The target was 6-carboxy-5,6,7,8-tetrahydropterin synthase from Actinomycetes, and the binder was a nanobody. The site was a mostly helical surface with a stretch of loop alongside. All structures and binding changes here came from computational prediction, not from experiment.

Target sequence: MFEITKRFTIEAAHFLPLVPDQHPCANMHGHSYVVEVSVAGELDEYGWVMDFAEIGSVFEPIRTLLDHRLLNDVAGLENPTSEIMSQWIFESMRPNVPRLAWVKVSETATSSSTYRPG

Starting nanobody: QVQLQESGGGLVQAGGSLRLSCAASGHKYAPFDMGWFRQAPGKEREFVGAIGIPASSTSYADSVKDRFTISRDNAKNTVYLEMNNLKPEDTAVYYCAASEEILLDPDEAEKYDYWGQGTQVTVSS

Here is the predicted structure of the unmutated complex.
Amino acid sequence: MFEITKRFTIEAAHFLPLVPDQHPCANMHGHSYVVEVSVAGELDEYGWVMDFAEIGSVFEPIRTLLDHRLLNDVAGLENPTSEIMSQWIFESMRPNVPRLAWVKVSETATSSSTYRPG
Amino acid sequence: QVQLQESGGGLVQAGGSLRLSCAASGHKYAPFDMGWFRQAPGKEREFVGAIGIPASSTSYADSVKDRFTISRDNAKNTVYLEMNNLKPEDTAVYYCAASEEILLDPDEAEKYDYWGQGTQVTVSS
Repeated sequence: MFEITKRFTIEAAHFLPLVPDQHPCANMHGHSYVVEVSVAGELDEYGWVMDFAEIGSVFEPIRTLLDHRLLNDVAGLENPTSEIMSQWIFESMRPNVPRLAWVKVSETATSSSTYRPG
Repeated sequence: QVQLQESGGGLVQAGGSLRLSCAASGHKYAPFDMGWFRQAPGKEREFVGAIGIPASSTSYADSVKDRFTISRDNAKNTVYLEMNNLKPEDTAVYYCAASEEILLDPDEAEKYDYWGQGTQVTVSS
């Protein structure tokens, strides 16, 4: 059994509406998000779990929607923590990537959130 | 060559309920946003509601809010429109539409790439 991962970058702004007003994240601010998408499975006749280009094609509408945008304007991302983003992206890709294993969203080089169904 | 096929239309008494289905086929990837529109005789086509992926991304026209519910079965590539408490003014041809993009404004018909042929809903008084 193999697991493959493809990484994407999204530049976006957000604010966290549910934190106390004095919390820094209550103010609009931006991140260079790294989104990692993992697919698990057996190898096909080409020796692939899945073509990386296909993962990219399924992700592209998500990238187009989120990149250079205020995330809070996107339905389902009104409270756009990295946890909620990872789940939102997972659920958006899952119908087209049945073997999607997890989605990880990193706000910084040292902090990330991973969503796995289960 | 994405194809959309509506079904479930018919004649129903006012106050009744009906469920429409829209099956999508012929595409490599399931469409991200799917919408329902309707057109009554002599009137312009109007937005009814839309559902995205994930299914929690729903929106509705004010005239049908709280009476209509959109749901999605991704395993069957099918979207449903549950219509409750139907009124004579709901009489129309109902069209299913799909977009390859995720839409910020799903009530804009020109943003949808594919359309079904429509199914007639008639609500008698």

Numbering runs sequentially along each chain, not by an antibody scheme. The site's helices included target E54, V58, P61, I62, L65, W88, E91, S92, P95 and N96, and the loop included R69, V74 and A75. Every swap was on the nanobody, and each mutant was built on and compared with the current lead, initially the starting sequence.

## Mutant 1: F32Y

F32 in CDR1 rested against target P61, I62 and S92. Predicted affinity after F32Y turned out higher, and this became the current lead.

Tyrosine gave up I62 but hydrogen-bonded to the target's V58 backbone, probably helping by anchoring the ring through its hydroxyl. Binder Y29 also gained a hydrogen bond to target E54, and binder L104 reached target V74.

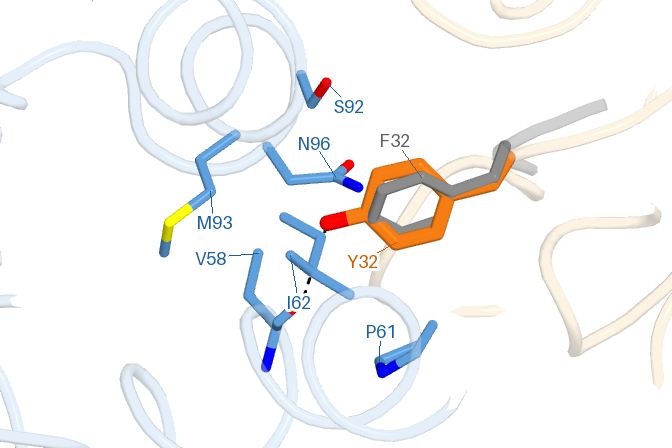
F32Y near target V58, P61 and S92, with the old side chain gray, the new one orange and target residues blue. Dashes in these pictures mark polar contacts in a single prediction; only those that persist from model to model count as bonds in the text.

## Mutant 2: Y29H, I102K, L104Y

Y29 in CDR1 touched target E54, V58 and N96. In CDR3, I102 lay against target P61, I62 and L65, and L104 against L65, R69 and V74. The mutant was predicted to bind far worse than the current lead.

No reliable pose emerged. Putting lysine's charge on a greasy patch was one plausible cause.

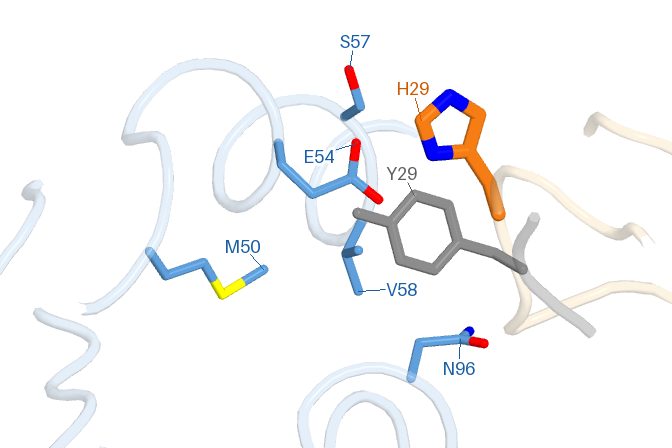
Y29H near target E54, V58 and N96.

## Mutant 3: K28R, L104N

K28 in CDR1 formed a salt bridge with target E54, while L104 covered target L65, R69 and V74. What these swaps did, basically, was cut predicted binding sharply.

The binding mode became uncertain. Arginine kept the charge, so I would suspect the loss of leucine's nonpolar surface, though neither swap was tried alone.

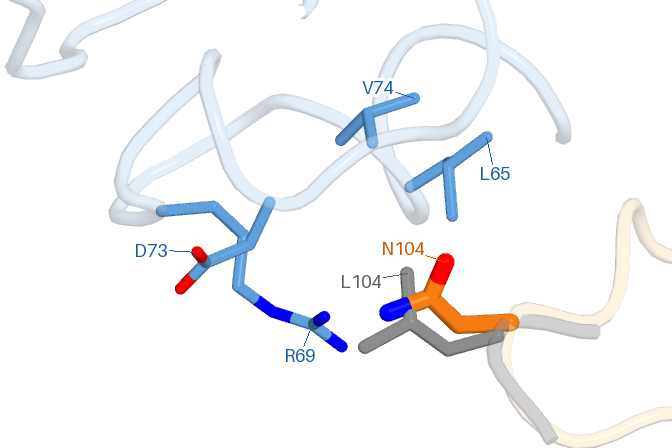
L104N near target L65, R69 and V74.

## Mutant 4: Y32L, I53L

Y32 bonded to the target's V58 backbone and touched P61 and S92; I53 in CDR2 also touched target S92. With leucine at both positions, modelled affinity fell steeply.

The nanobody could not be placed confidently. Leucine had no way to make tyrosine's hydrogen bond, which may have contributed.

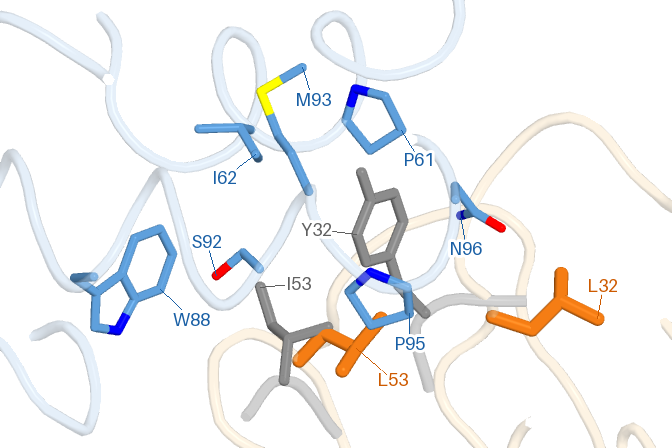
Y32L and I53L laid onto the earlier pose, near target P61, S92 and P95.

## Mutant 5: Y32F, D33N, I53L

This changed Y32, bonded to target V58, and I53, against target S92, along with D33 in CDR1, which had no lasting contact. Grafting these onto the current lead loosened its predicted grip.

There was no dependable pose. Removing the hydroxyl undid the first gain, probably explaining part of the loss.

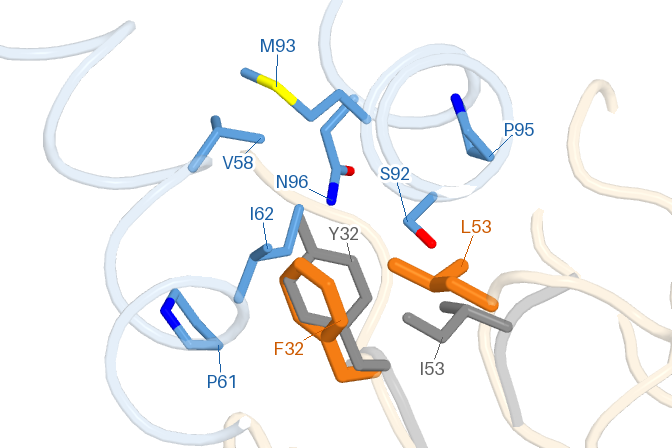
Y32F and I53L near target V58, P61 and S92.

## Mutant 6: Y32F, I53R

Y32, the partner of target V58, again became phenylalanine, while I53 beside target S92 became arginine. Predicted affinity turned out much lower.

The pose was unresolved. The starting design had docked with F32, suggesting that the long, charged arginine added trouble of its own.

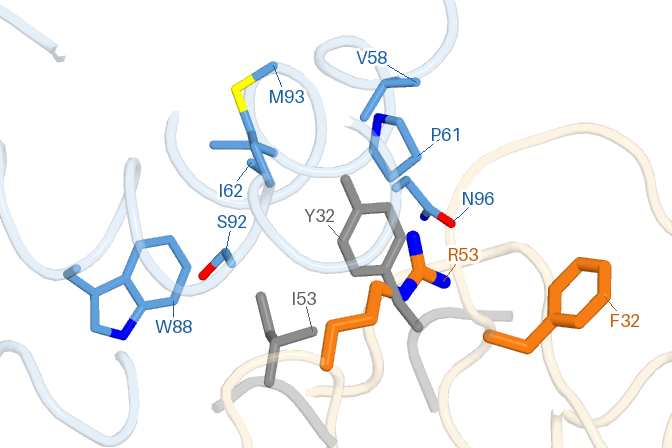
I53R and Y32F laid onto the earlier pose, near target V58, W88 and S92.

## Mutant 7: A30P, E100K

A30 in CDR1 hydrogen-bonded through its backbone to target N96, and E100 in CDR3 only grazed target P61. Against the current lead, the prediction was far worse.

No convincing complex formed. Proline lacks a backbone NH and restricts loop shape, so it may have disrupted that bond, but the charge reversal could also have mattered.

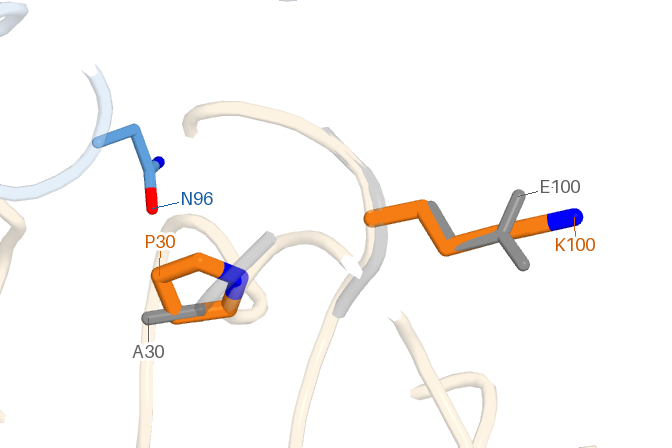
A30P and E100K laid onto the earlier pose, with target N96.

## Mutant 8: Y32T, I53F, L104D

The old residues met target V58, P61 and S92 (Y32), S92 (I53), and L65, R69 and V74 (L104). Together, the swaps greatly reduced predicted binding.

The placement was unreliable. Threonine was probably too short to replace tyrosine, and aspartate a poor match for target L65 and V74, despite the positive R69 nearby.

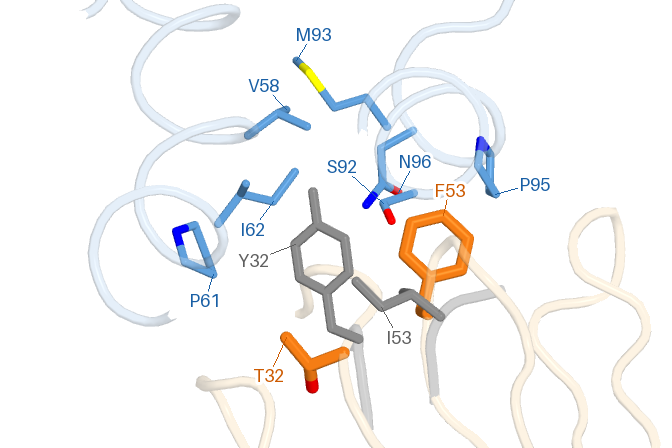
I53F and Y32T laid onto the earlier pose, near target V58, P61, S92 and P95.

## Mutant 9: A30N, P54N, E100W

A30 made its backbone bond to target N96, P54 in CDR2 brushed target W88, E91 and S92, and E100 skimmed target P61. With these swaps, predicted affinity rose substantially, making this the current lead.

N54 settled against target E91 and hydrogen-bonded to S92. N30 kept the backbone bond, W100 still hardly met P61, and binder L104 lost target R69. The new bond from N54 looked like the best explanation, but no mutant isolated it.

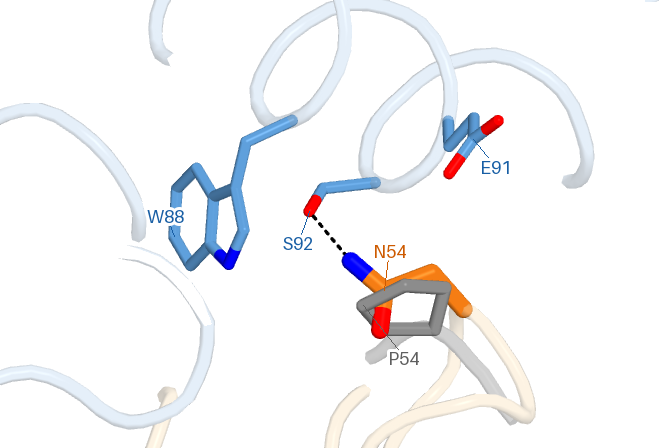
P54N near target W88, E91 and S92.

## Mutant 10: Y32E, N54T, E101L

Y32 held target V58 and P61, N54 engaged target E91 and S92, and E101 in CDR3 lightly touched target P61 and T64. Adding these swaps greatly weakened the modelled grip.

No trustworthy pose was found. Replacing a ring with a charge beside nonpolar residues was a likely cost, and threonine may not have reached S92.

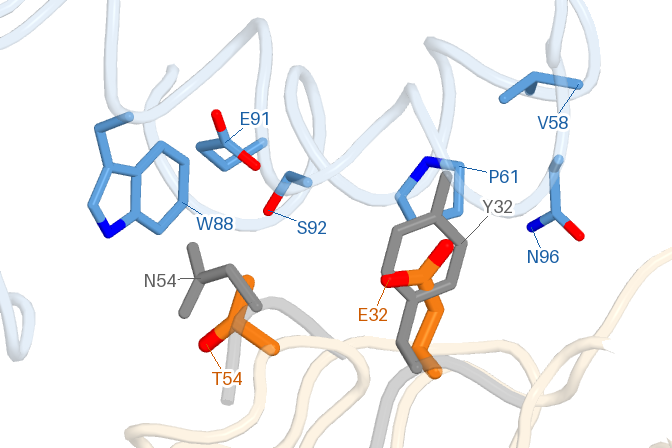
Y32E and N54T near target V58, P61, E91 and S92.

## Mutant 11: S57G, D105N

Binder S57 in CDR2 just brushed target A75, and D105 in CDR3 had no steady partner. Predicted affinity came out higher, and this became the current lead.

Neither new residue kept up a contact with the target, so contacts did not explain the gain. Loop flexibility or the removal of a negative charge might have played a part.

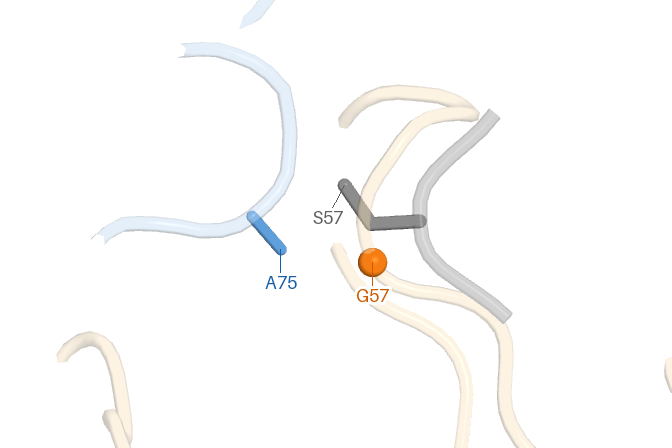
Binder S57G near target A75.

## Mutant 12: I102T

I102 sat on target P61, I62 and L65. The threonine version was predicted to be far worse than the current lead.

T102 still touched P61 and L65 and even hydrogen-bonded to the P61 backbone, but lost I62. Apparently a new polar bond could not make up for reduced hydrophobic coverage here.

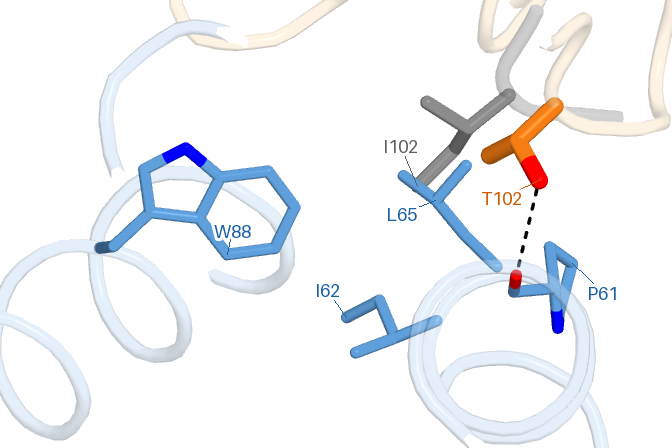
I102T near target P61, I62 and L65.

## Mutant 13: Y32W, N54P

Y32 contacted target V58 and P61, and N54 contacted target E91 and S92. This pair of swaps reduced predicted binding heavily.

W32 spread across target V58, P61, I62 and S92, and binder A55 met target W88, while P54 only grazed target E91 and P95. The hydrogen bonds to V58 and S92 were gone, which probably outweighed the extra packing.

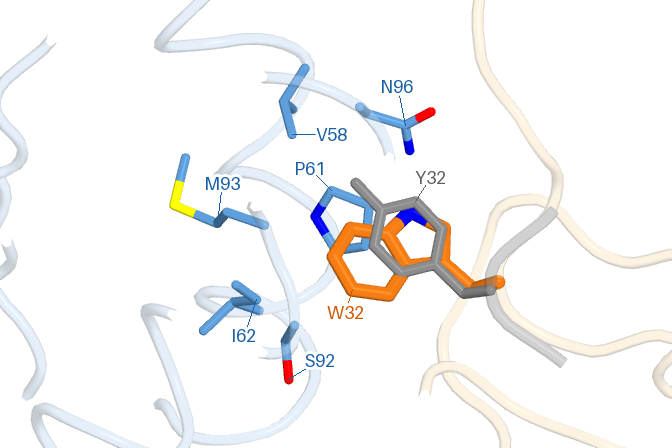
Y32W near target V58, P61, I62 and S92.

## Mutant 14: Y29L

Y29 lay against target V58 and N96. With Y29L, computed affinity dropped a long way.

The pose became uncertain from this swap alone, suggesting that the spot needed tyrosine's broad ring or hydroxyl, beyond simple hydrophobicity.

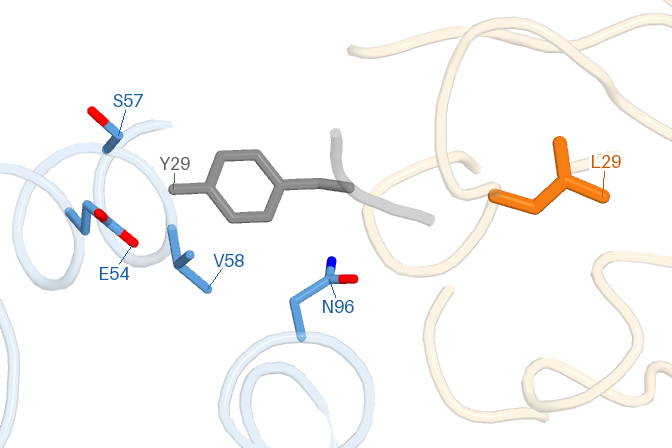
Y29L laid onto the earlier pose, near target E54, V58 and N96.

## Mutant 15: N30L, Y32W

N30 used its backbone to bond to target N96, and Y32 held target V58 and P61. Grafting on both swaps loosened the predicted grip severely.

L30 kept its bond and added contact with target P95. W32 again packed widely without bonding to V58. As the swap shared with mutant 13, tryptophan was the likelier cause.

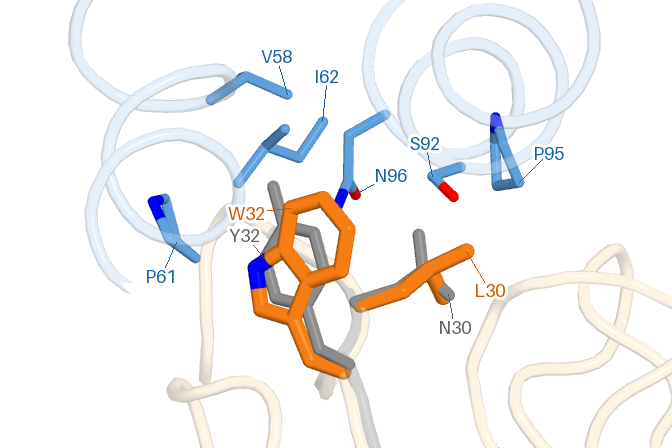
Y32W and N30L near target V58, P61, P95 and N96.

## Mutant 16: I102L, L104K

I102 covered target P61, I62 and L65, and L104 covered L65 and V74. Predicted affinity turned out lower.

L102 kept the same partners, whereas K104 lost its packing and sat close to target R69. Repulsion between those positive charges probably added to the cost.

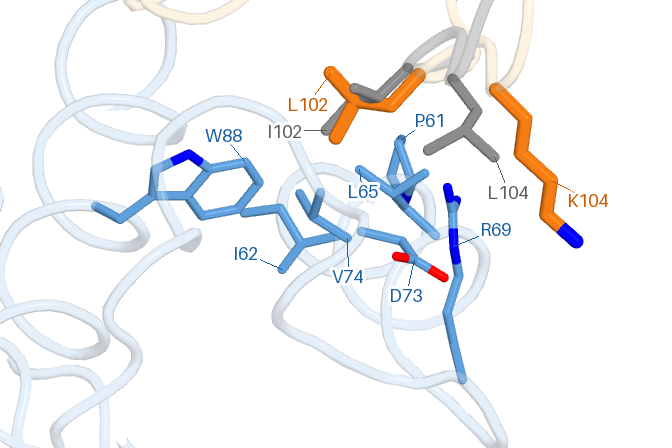
I102L and L104K near target I62, L65, R69 and V74.

## Mutant 17: Y32M

Y32 bonded to the target's V58 backbone and rested on P61. Compared with the current lead, methionine was predicted to bind far worse.

No clear pose remained. A flexible side chain with neither ring nor hydroxyl apparently could not do tyrosine's job.

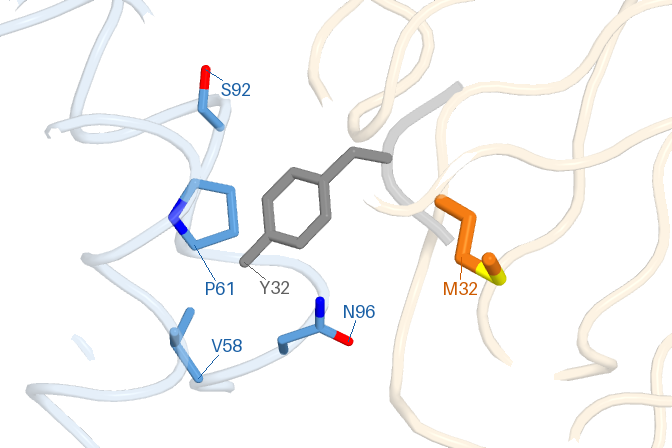
Y32M laid onto the earlier pose, near target V58, P61 and S92.

## The final design and what the target wants

The best design was mutant 11, carrying A30N, F32Y, P54N, S57G, E100W and D105N. It was predicted to bind far better than the start, with a confidently modelled interface.

Final nanobody: QVQLQESGGGLVQAGGSLRLSCAASGHKYNPYDMGWFRQAPGKEREFVGAIGINASGTSYADSVKDRFTISRDNAKNTVYLEMNNLKPEDTAVYYCAASWEILLNPDEAEKYDYWGQGTQVTVSS

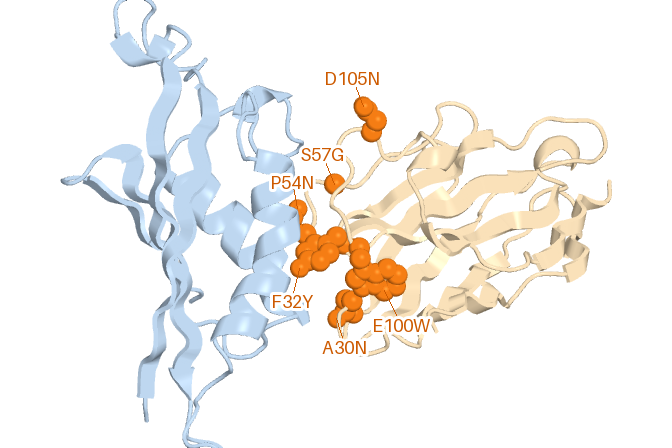
The final complex, with the target pale blue, the binder pale orange and side chains that differ from the start as orange spheres.

In CDR1, the predictions favored tyrosine at 32, bonding to the target's V58 backbone, and at 29, against target V58 and N96. Both were supported by single swaps. The lead also kept K28 paired with target E54 and a backbone bond from position 30 to target N96.

In CDR2, they favored keeping I53 against target S92 and P95, with a small polar N54 bonding to S92, though these positions only changed alongside others. Binder S56 bonded to target W88, and framework N74 touched target P95. In CDR3, they favored branched hydrophobic side chains, I102 and L104, over target P61, I62, L65 and V74.

The predictions argued against replacing either tyrosine, making 102 or 104 polar or charged, and, less certainly, placing proline at 30 or 54. Extra packing or a new hydrogen bond did not pay off when it displaced the kind of contact that part of the target seemed to prefer.